The target was a recombinase family protein from Streptomyces.

Target sequence: MEQTATRSHGSGVAPGVRRRVYVYDRHATVLTAVLDIRIDRCRAYAQSHGWDLAGIWLDLGDNALTNDRRPQFDAMCRALENDTGPTVCLVDGFDRLTRDVEQRNAMQFRVAQAGSHCETAGGESDAPAESRRRSLRTPH

Starting minibinder sequence: GVEVEVDDDDIVTVTYGGHTVEMSLEEFEEYAKIAKGMSEDEMLEEVDKLAEGIDDDEDYDLLAEQMLAVYIVLQRLQ

Co-folded model of the target and the binder:
Amino acid sequence: MEQTATRSHGSGVAPGVRRRVYVYDRHATVLTAVLDIRIDRCRAYAQSHGWDLAGIWLDLGDNALTNDRRPQFDAMCRALENDTGPTVCLVDGFDRLTRDVEQRNAMQFRVAQAGSHCETAGGESDAPAESRRRSLRTPH
Amino acid sequence: GVEVEVDDDDIVTVTYGGHTVEMSLEEFEEYAKIAKGMSEDEMLEEVDKLAEGIDDDEDYDLLAEQMLAVYIVLQRLQ
Repeated sequence: MEQTATRSHGSGVAPGVRRRVYVYDRHATVLTAVLDIRIDRCRAYAQSHGWDLAGIWLDLGDNALTNDRRPQFDAMCRALENDTGPTVCLVDGFDRLTRDVEQRNAMQFRVAQAGSHCETAGGESDAPAESRRRSLRTPH
Repeated sequence: GVEVEVDDDDIVTVTYGGHTVEMSLEEFEEYAKIAKGMSEDEMLEEVDKLAEGIDDDEDYDLLAEQMLAVYIVLQRLQ
């Protein structure tokens, strides 16, 4: 196997790790113009942060209802678990997970269990800001 | 283009960008009054306020699509 990174390059080793963004949304109607706007806002947010887009997961129709199955959310969480780099789950707002507080807490916890966190296109985050700026496996 | 039609039952149909959105004439007039002078972001925030009492996710999302359609009509009139 070829190791590729090291060739003497100096700082090319360091901070080249780009966060990978997993966009999530849901939408219950067949009309999708509002959904398209929200997805575009998430794309713009990710681009402004220099994040790499891993994909967009959408629960539509009956799969978008509060307190119902979210098969695309579940698939996204499985993809997050398998991603070895830094990640984020990006939504337009936390209500895009769900409007039910208990379900939202469970969904945010599920993302945390997958090794990630949730963030909104408005800049809100469910990770401590200090934790995001420092490597978290080394407390001080 | 943006098209607006009203039928004999006072159902307004707005067609734009390949989307077709229906609402009552009363709803259309109410939403137009609300959205007048707003930006897109302000309009979407207002939808969140108007929908606070709506538990049904399909009804919630329909309101958002109806308000956007009305907003698009208002932008064309500028």

Nothing here was measured; every structure and every effect on binding is a computed prediction.

## Mutant 1: positions 41 and 57

The first mutant was p.Asp41Glu/p.Asp57Tyr. Binder Asp41, in helix 2, formed a salt bridge with target Arg41, while Asp57, in helix 3, paired with target Arg26 and Arg99 and leaned on Leu65. Compared with the starting design, the mutant produced far looser predicted binding and was dropped. It could not be placed reliably on the target. Putting a bulky neutral ring between two arginines was a plausible cause, but the swaps were not tested separately.

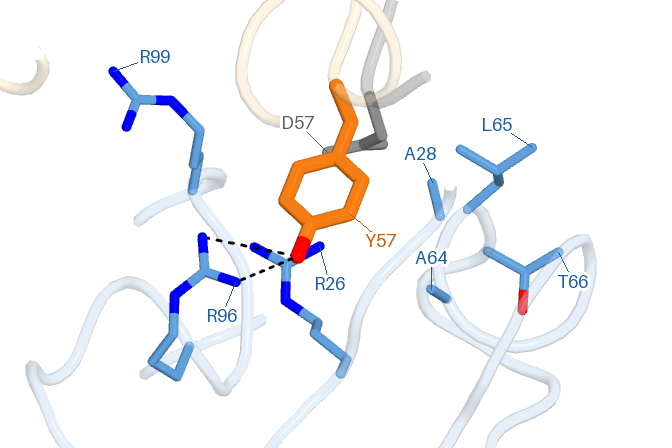
The p.Asp57Tyr swap near target Arg26, Leu65 and Arg99, with the old side chain gray, the new one orange and target residues blue. Throughout, dashed lines are the polar contacts of just the one model drawn; a bond that most other predictions lack is treated as absent in the text.

## Mutant 2: position 19

In binder strand 3, p.His19Lys replaced a histidine resting on target Ala33. Introducing it was predicted to raise binding, and this mutant became the parent for the next swap. The lysine kept target Ala33 and also reached Leu31, probably because its long, flexible methylene chain could lie along both.

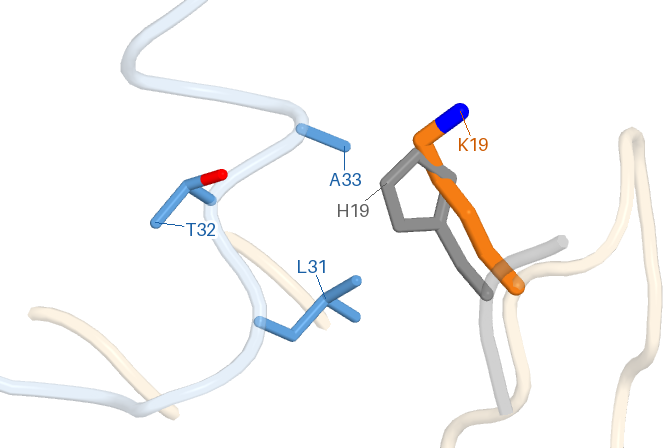
The p.His19Lys swap beside target Leu31, Thr32 and Ala33.

## Mutant 3: position 57

The swap p.Asp57Glu lengthened the acid bridging target Arg26 and Arg99, which in this parent also touched Leu65 and hydrogen-bonded to Thr66. Taken alone, the variant was expected to bind more tightly than the parent, and it was carried forward. Glutamate retained both salt bridges and target Leu65 but gave up Thr66. The extra methylene may have let the carboxylate meet the arginines at a better angle.

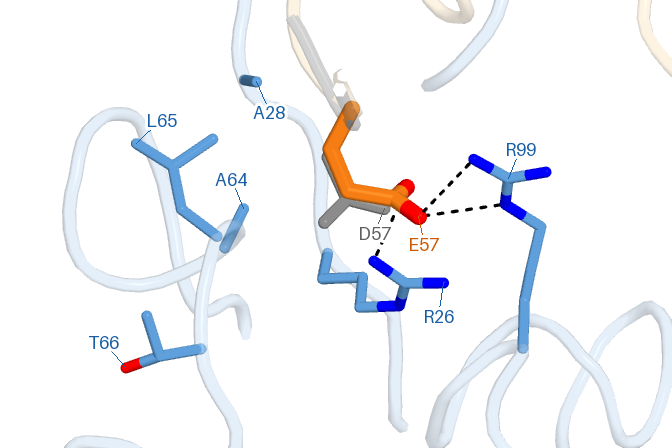
The p.Asp57Glu swap among target Arg26, Leu65, Thr66 and Arg99.

## Mutant 4: position 69

In binder helix 3, p.Ala69Phe enlarged a residue with no consistent target contact. Against the parent, it produced much looser modelled binding and was discarded. No dependable bound arrangement emerged. The ring may have crowded the interface or disturbed the binder's own packing, but the contacts could not say.

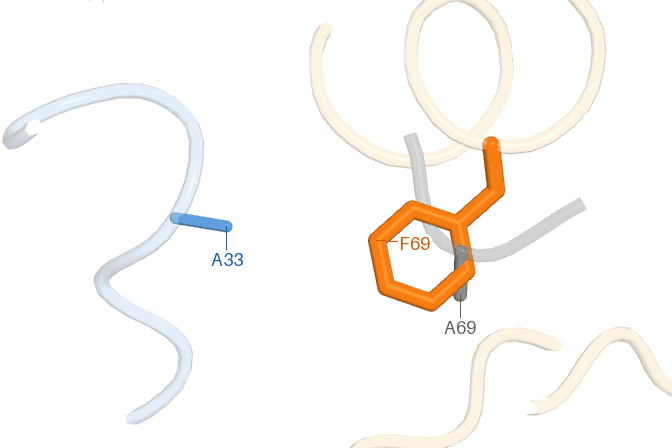
The p.Ala69Phe swap with target Ala33.

## Mutant 5: position 19

Next, p.Lys19Phe replaced the binder lysine lying across target Leu31 and Ala33. Introducing it was predicted to lower binding sharply, so lysine stayed. The ring touched target Thr32, Ala33 and Asp36 but missed Leu31. Histidine had missed it too, suggesting that a flexible, positive chain suited this spot near an aspartate better than a ring did.

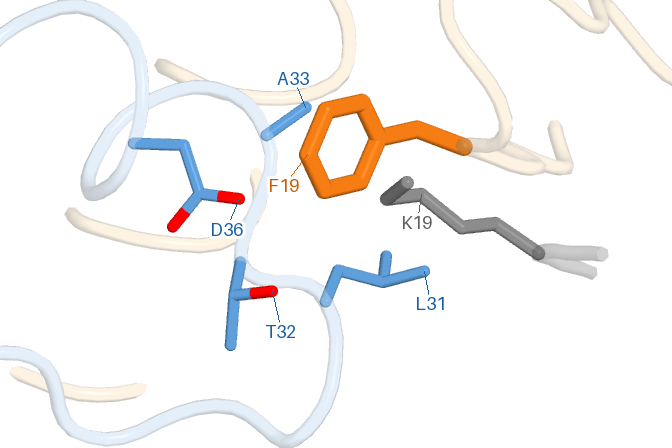
The p.Lys19Phe swap near target Leu31, Thr32, Ala33 and Asp36.

## Mutant 6: position 60

The swap p.Tyr60Phe removed the hydroxyl from a helix 3 ring that lay against target Arg99. On its own, the variant looked likely in the prediction to bind less tightly than the parent, and it was not kept. Phenylalanine still met that arginine, so the contacts did not explain the loss. The hydroxyl perhaps suited the charged surroundings better than a bare ring edge.

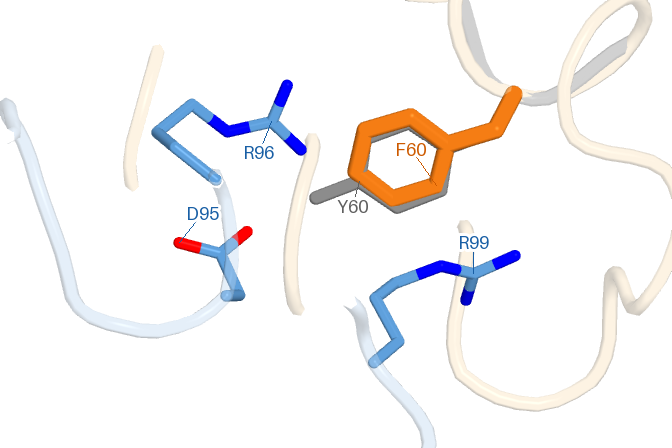
The p.Tyr60Phe swap beside target Asp95, Arg96 and Arg99.

## Mutant 7: position 62

Also in helix 3, p.Leu62Met changed a residue that only grazed target Thr29. It produced predicted binding about equivalent to the parent's, and leucine was retained. Methionine settled more fully against the threonine, but that small contact apparently added little.

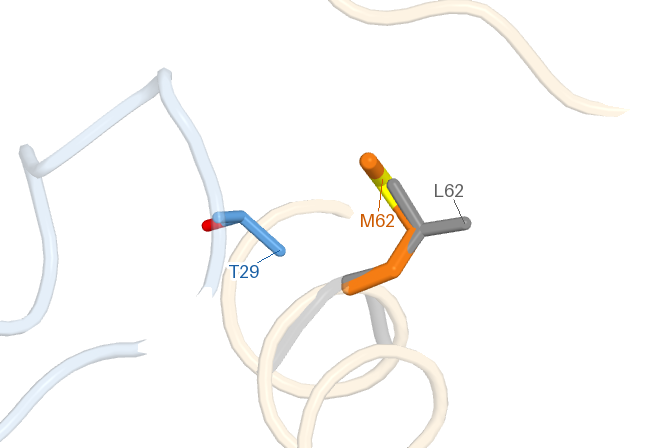
The p.Leu62Met swap next to target Thr29.

## Mutant 8: position 61

The swap p.Asp61Glu extended a helix 3 aspartate that sat against target His27 and hydrogen-bonded to the backbone of Ala28. Introducing it was computed to lower binding greatly, and the parent stood.

Glutamate kept those partners and added hydrogen bonds to target Thr29. Elsewhere, binder Leu44 gained target Ile37 and Arg41, and the backbone of binder Ala51 bonded to target Arg99. However, binder Glu57 lost its salt bridge to that arginine, binder Glu65 its hydrogen bond to target His27, and binder Val21 its contact with target Leu31. The longer side chain seemingly shifted the binder, trading valuable interactions for poorer ones.

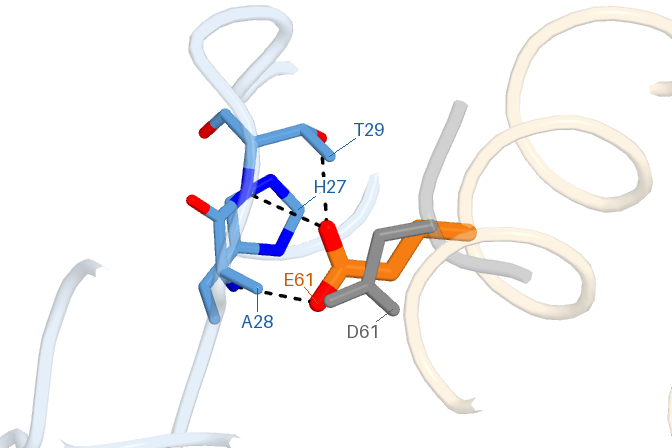
The p.Asp61Glu swap against target His27, Ala28 and Thr29.

## Mutant 9: positions 40 and 58

The mutant p.Glu40Leu/p.Glu58Leu replaced two binder acids. Glu40, in helix 2, rested on target Ile37, and Glu58, in helix 3, skimmed target Ala28, Thr29 and Leu65. This variant was expected to bind more tightly than the parent, and both swaps were kept. Binder Leu40 stayed on target Ile37 and binder Leu58 packed against target Ala28 and Thr29, although binder Val21 and Glu65 lost touch with target Leu31 and Thr32, respectively. Leucine probably covered these uncharged surfaces without the cost of stripping water from a carboxylate, but neither swap could be credited individually.

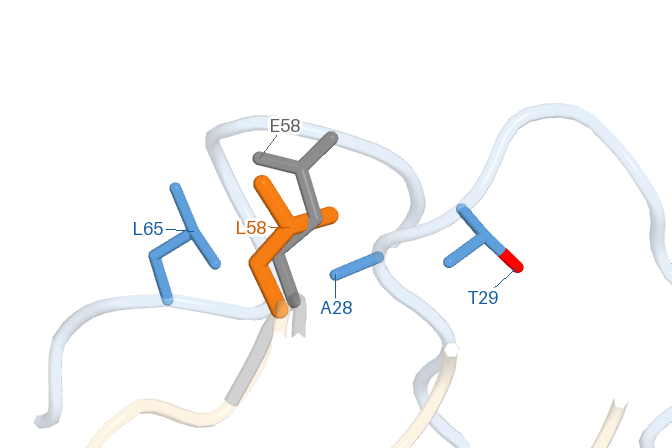
The p.Glu58Leu swap near target Ala28, Thr29 and Leu65.

## Mutant 10: position 51

In binder helix 2, p.Ala51Gly trimmed a residue whose backbone by now hydrogen-bonded to target Arg99. Compared with the parent, it produced tighter predicted binding and was adopted. Glycine made the same bond, leaving the gain unexplained by contacts. A more pliable backbone may have presented its carbonyl better.

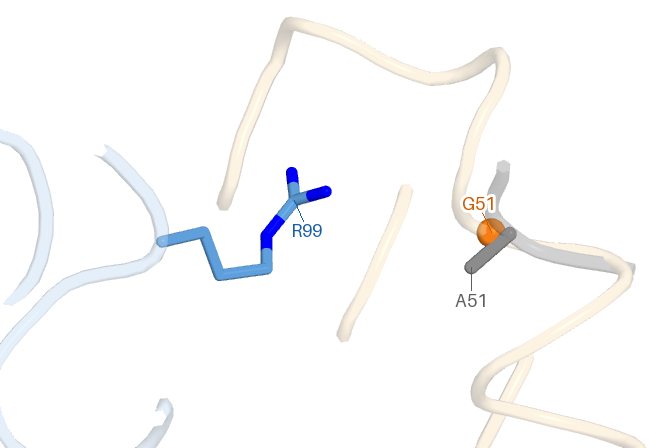
The p.Ala51Gly swap beside target Arg99.

## Mutant 11: position 55

In the binder loop before helix 3, p.Asp55Pro replaced an aspartate in only glancing contact with target Arg99. Introducing it was predicted to lower binding, and it was set aside. The proline backbone did hydrogen-bond to that arginine, but losing a nearby negative charge, or stiffening the loop, may have cost more.

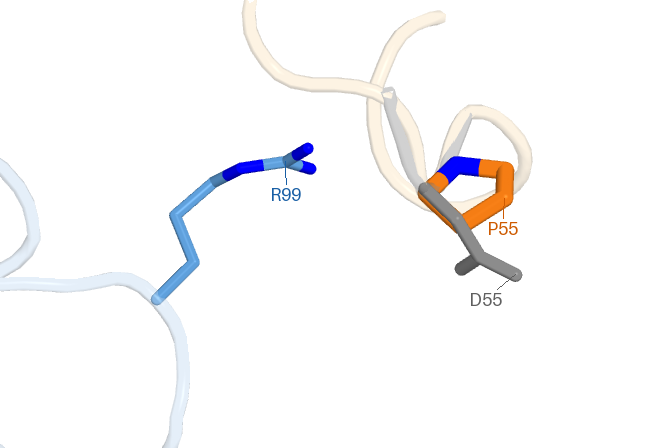
The p.Asp55Pro swap near target Arg99.

## Mutant 12: position 64

The swap p.Ala64Met enlarged a helix 3 alanine that sat on target Val34. By itself, the variant was expected to bind less tightly than the parent, so alanine remained. Methionine touched the same valine and found no new partner, suggesting that a methyl group already filled the available space.

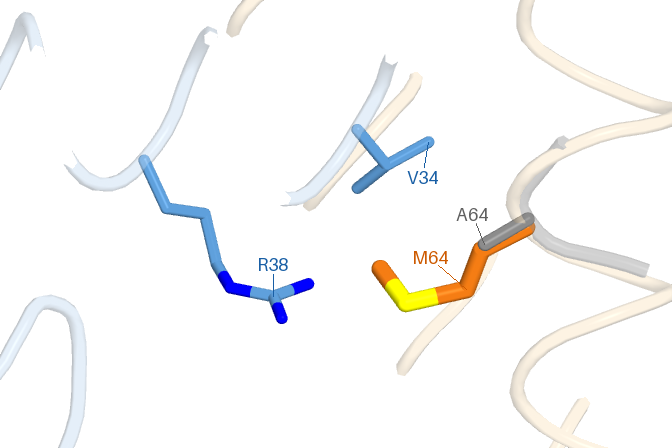
The p.Ala64Met swap with target Val34 and Arg38.

## Mutant 13: position 57

With p.Glu57Leu, a hydrocarbon replaced the binder acid that paired with target Arg26 and Arg99 and touched Leu65. It produced far looser modelled binding than the parent and was rejected. Leucine nestled among target Arg26, Ala28, Ala64 and Leu65, but both salt bridges were gone. Packing apparently could not substitute for charge here.

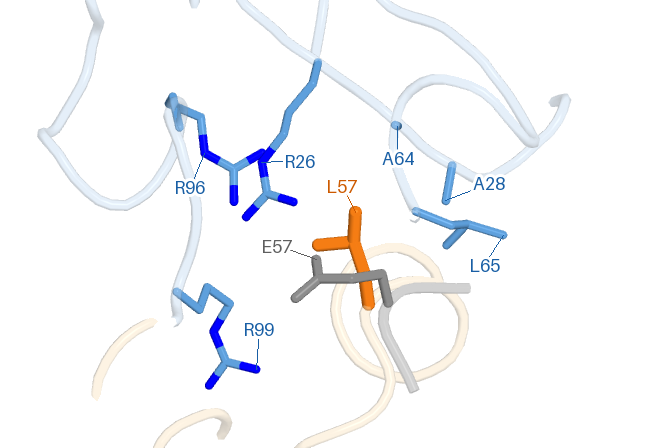
The p.Glu57Leu swap among target Arg26, Ala28, Ala64, Leu65 and Arg99.

## Mutant 14: position 57

The swap p.Glu57Asp returned that same arginine-bridging glutamate to the starting residue. Introducing it was predicted to lower binding, and glutamate was kept. Aspartate held both salt bridges but no longer touched target Leu65. Since it had touched that leucine in an earlier parent and still trailed glutamate, reach and geometry seemed the likelier explanation.

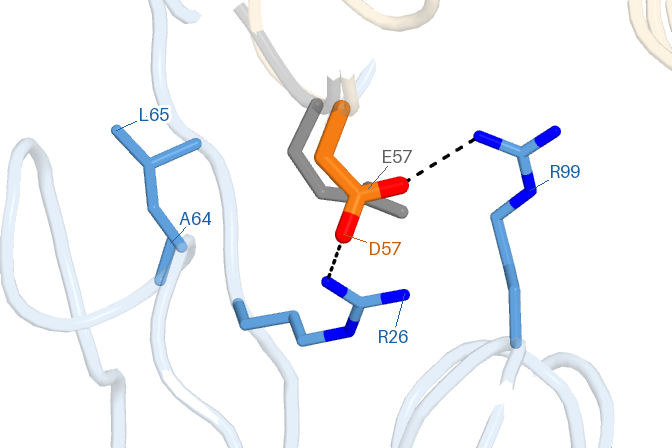
The p.Glu57Asp swap near target Arg26, Ala64, Leu65 and Arg99.

## Mutant 15: positions 62 and 68

The mutant p.Leu62Met/p.Leu68Ser changed two helix 3 leucines, the first brushing target Thr29 and the second covering target Ala33, Val34 and Ile37. The variant was expected to bind far less tightly than the parent and was dropped. No convincing complex was modelled. Because p.Leu62Met alone had been about neutral in an earlier parent, the likelier cause was small, polar serine leaving the hydrophobic patch uncovered.

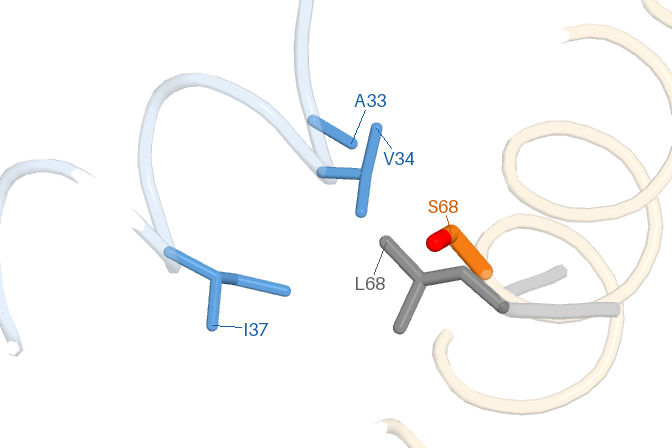
The p.Leu68Ser swap facing target Ala33, Val34 and Ile37.

## Mutant 16: position 61

The swap p.Asp61Thr replaced the binder aspartate that lay against target His27 and Ala28 and bonded to the latter's backbone. Relative to the parent, it produced much looser predicted binding and was not retained. The binder could not be positioned with confidence. Threonine lacked the charge and glutamate had been longer, so this site probably needed both a carboxylate and a short reach.

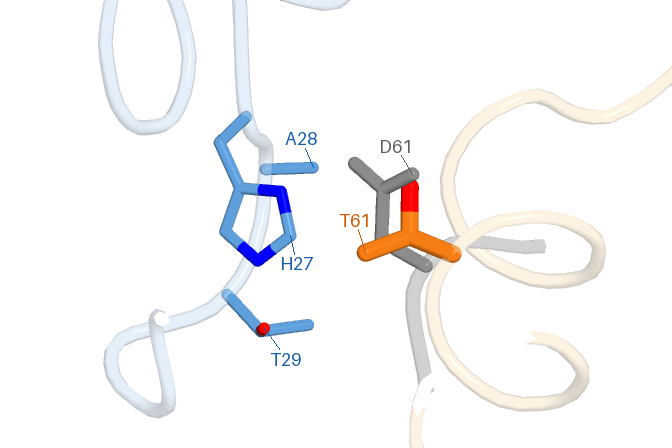
The p.Asp61Thr swap beside target His27, Ala28 and Thr29.

## The best design and what the target favored

The best design carried p.His19Lys/p.Glu40Leu/p.Ala51Gly/p.Asp57Glu/p.Glu58Leu. It was predicted to bind far better than the start, with a confidently modelled interface.

Final sequence: GVEVEVDDDDIVTVTYGGKTVEMSLEEFEEYAKIAKGMSLDEMLEEVDKLGEGIDDELDYDLLAEQMLAVYIVLQRLQ

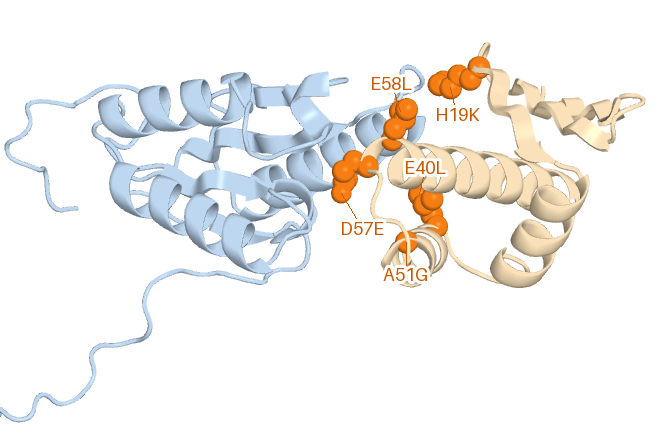
The whole final complex, with the target pale blue, the binder pale orange and side chains that differ from the start as orange spheres.

The predictions favored an interface built on binder helix 3, with acids of particular lengths: glutamate at 57 between target Arg26 and Arg99, and aspartate at 61 against the backbone of target Ala28. Binder Glu65, never varied, hydrogen-bonded to target His27 and the backbone of Ala33 and Val34. The target's hydrophobic patch of Ala33, Val34 and Ile37 was best served by a small alanine at binder position 64 and a leucine at 68.

Around that core, the models preferred binder Tyr60 and Gly51 beside target Arg99, a flexible Lys19 over target Leu31 and Ala33, and leucines at binder positions 40 and 58, tested only as a pair. They argued against neutralizing or resizing the acids at 57 and 61, adding bulk at 64 or 69, and placing a ring at 19, proline at 55 or, probably, a small polar residue at 68. Extra contacts did not improve predicted binding when they came at the expense of the salt bridges from binder position 57.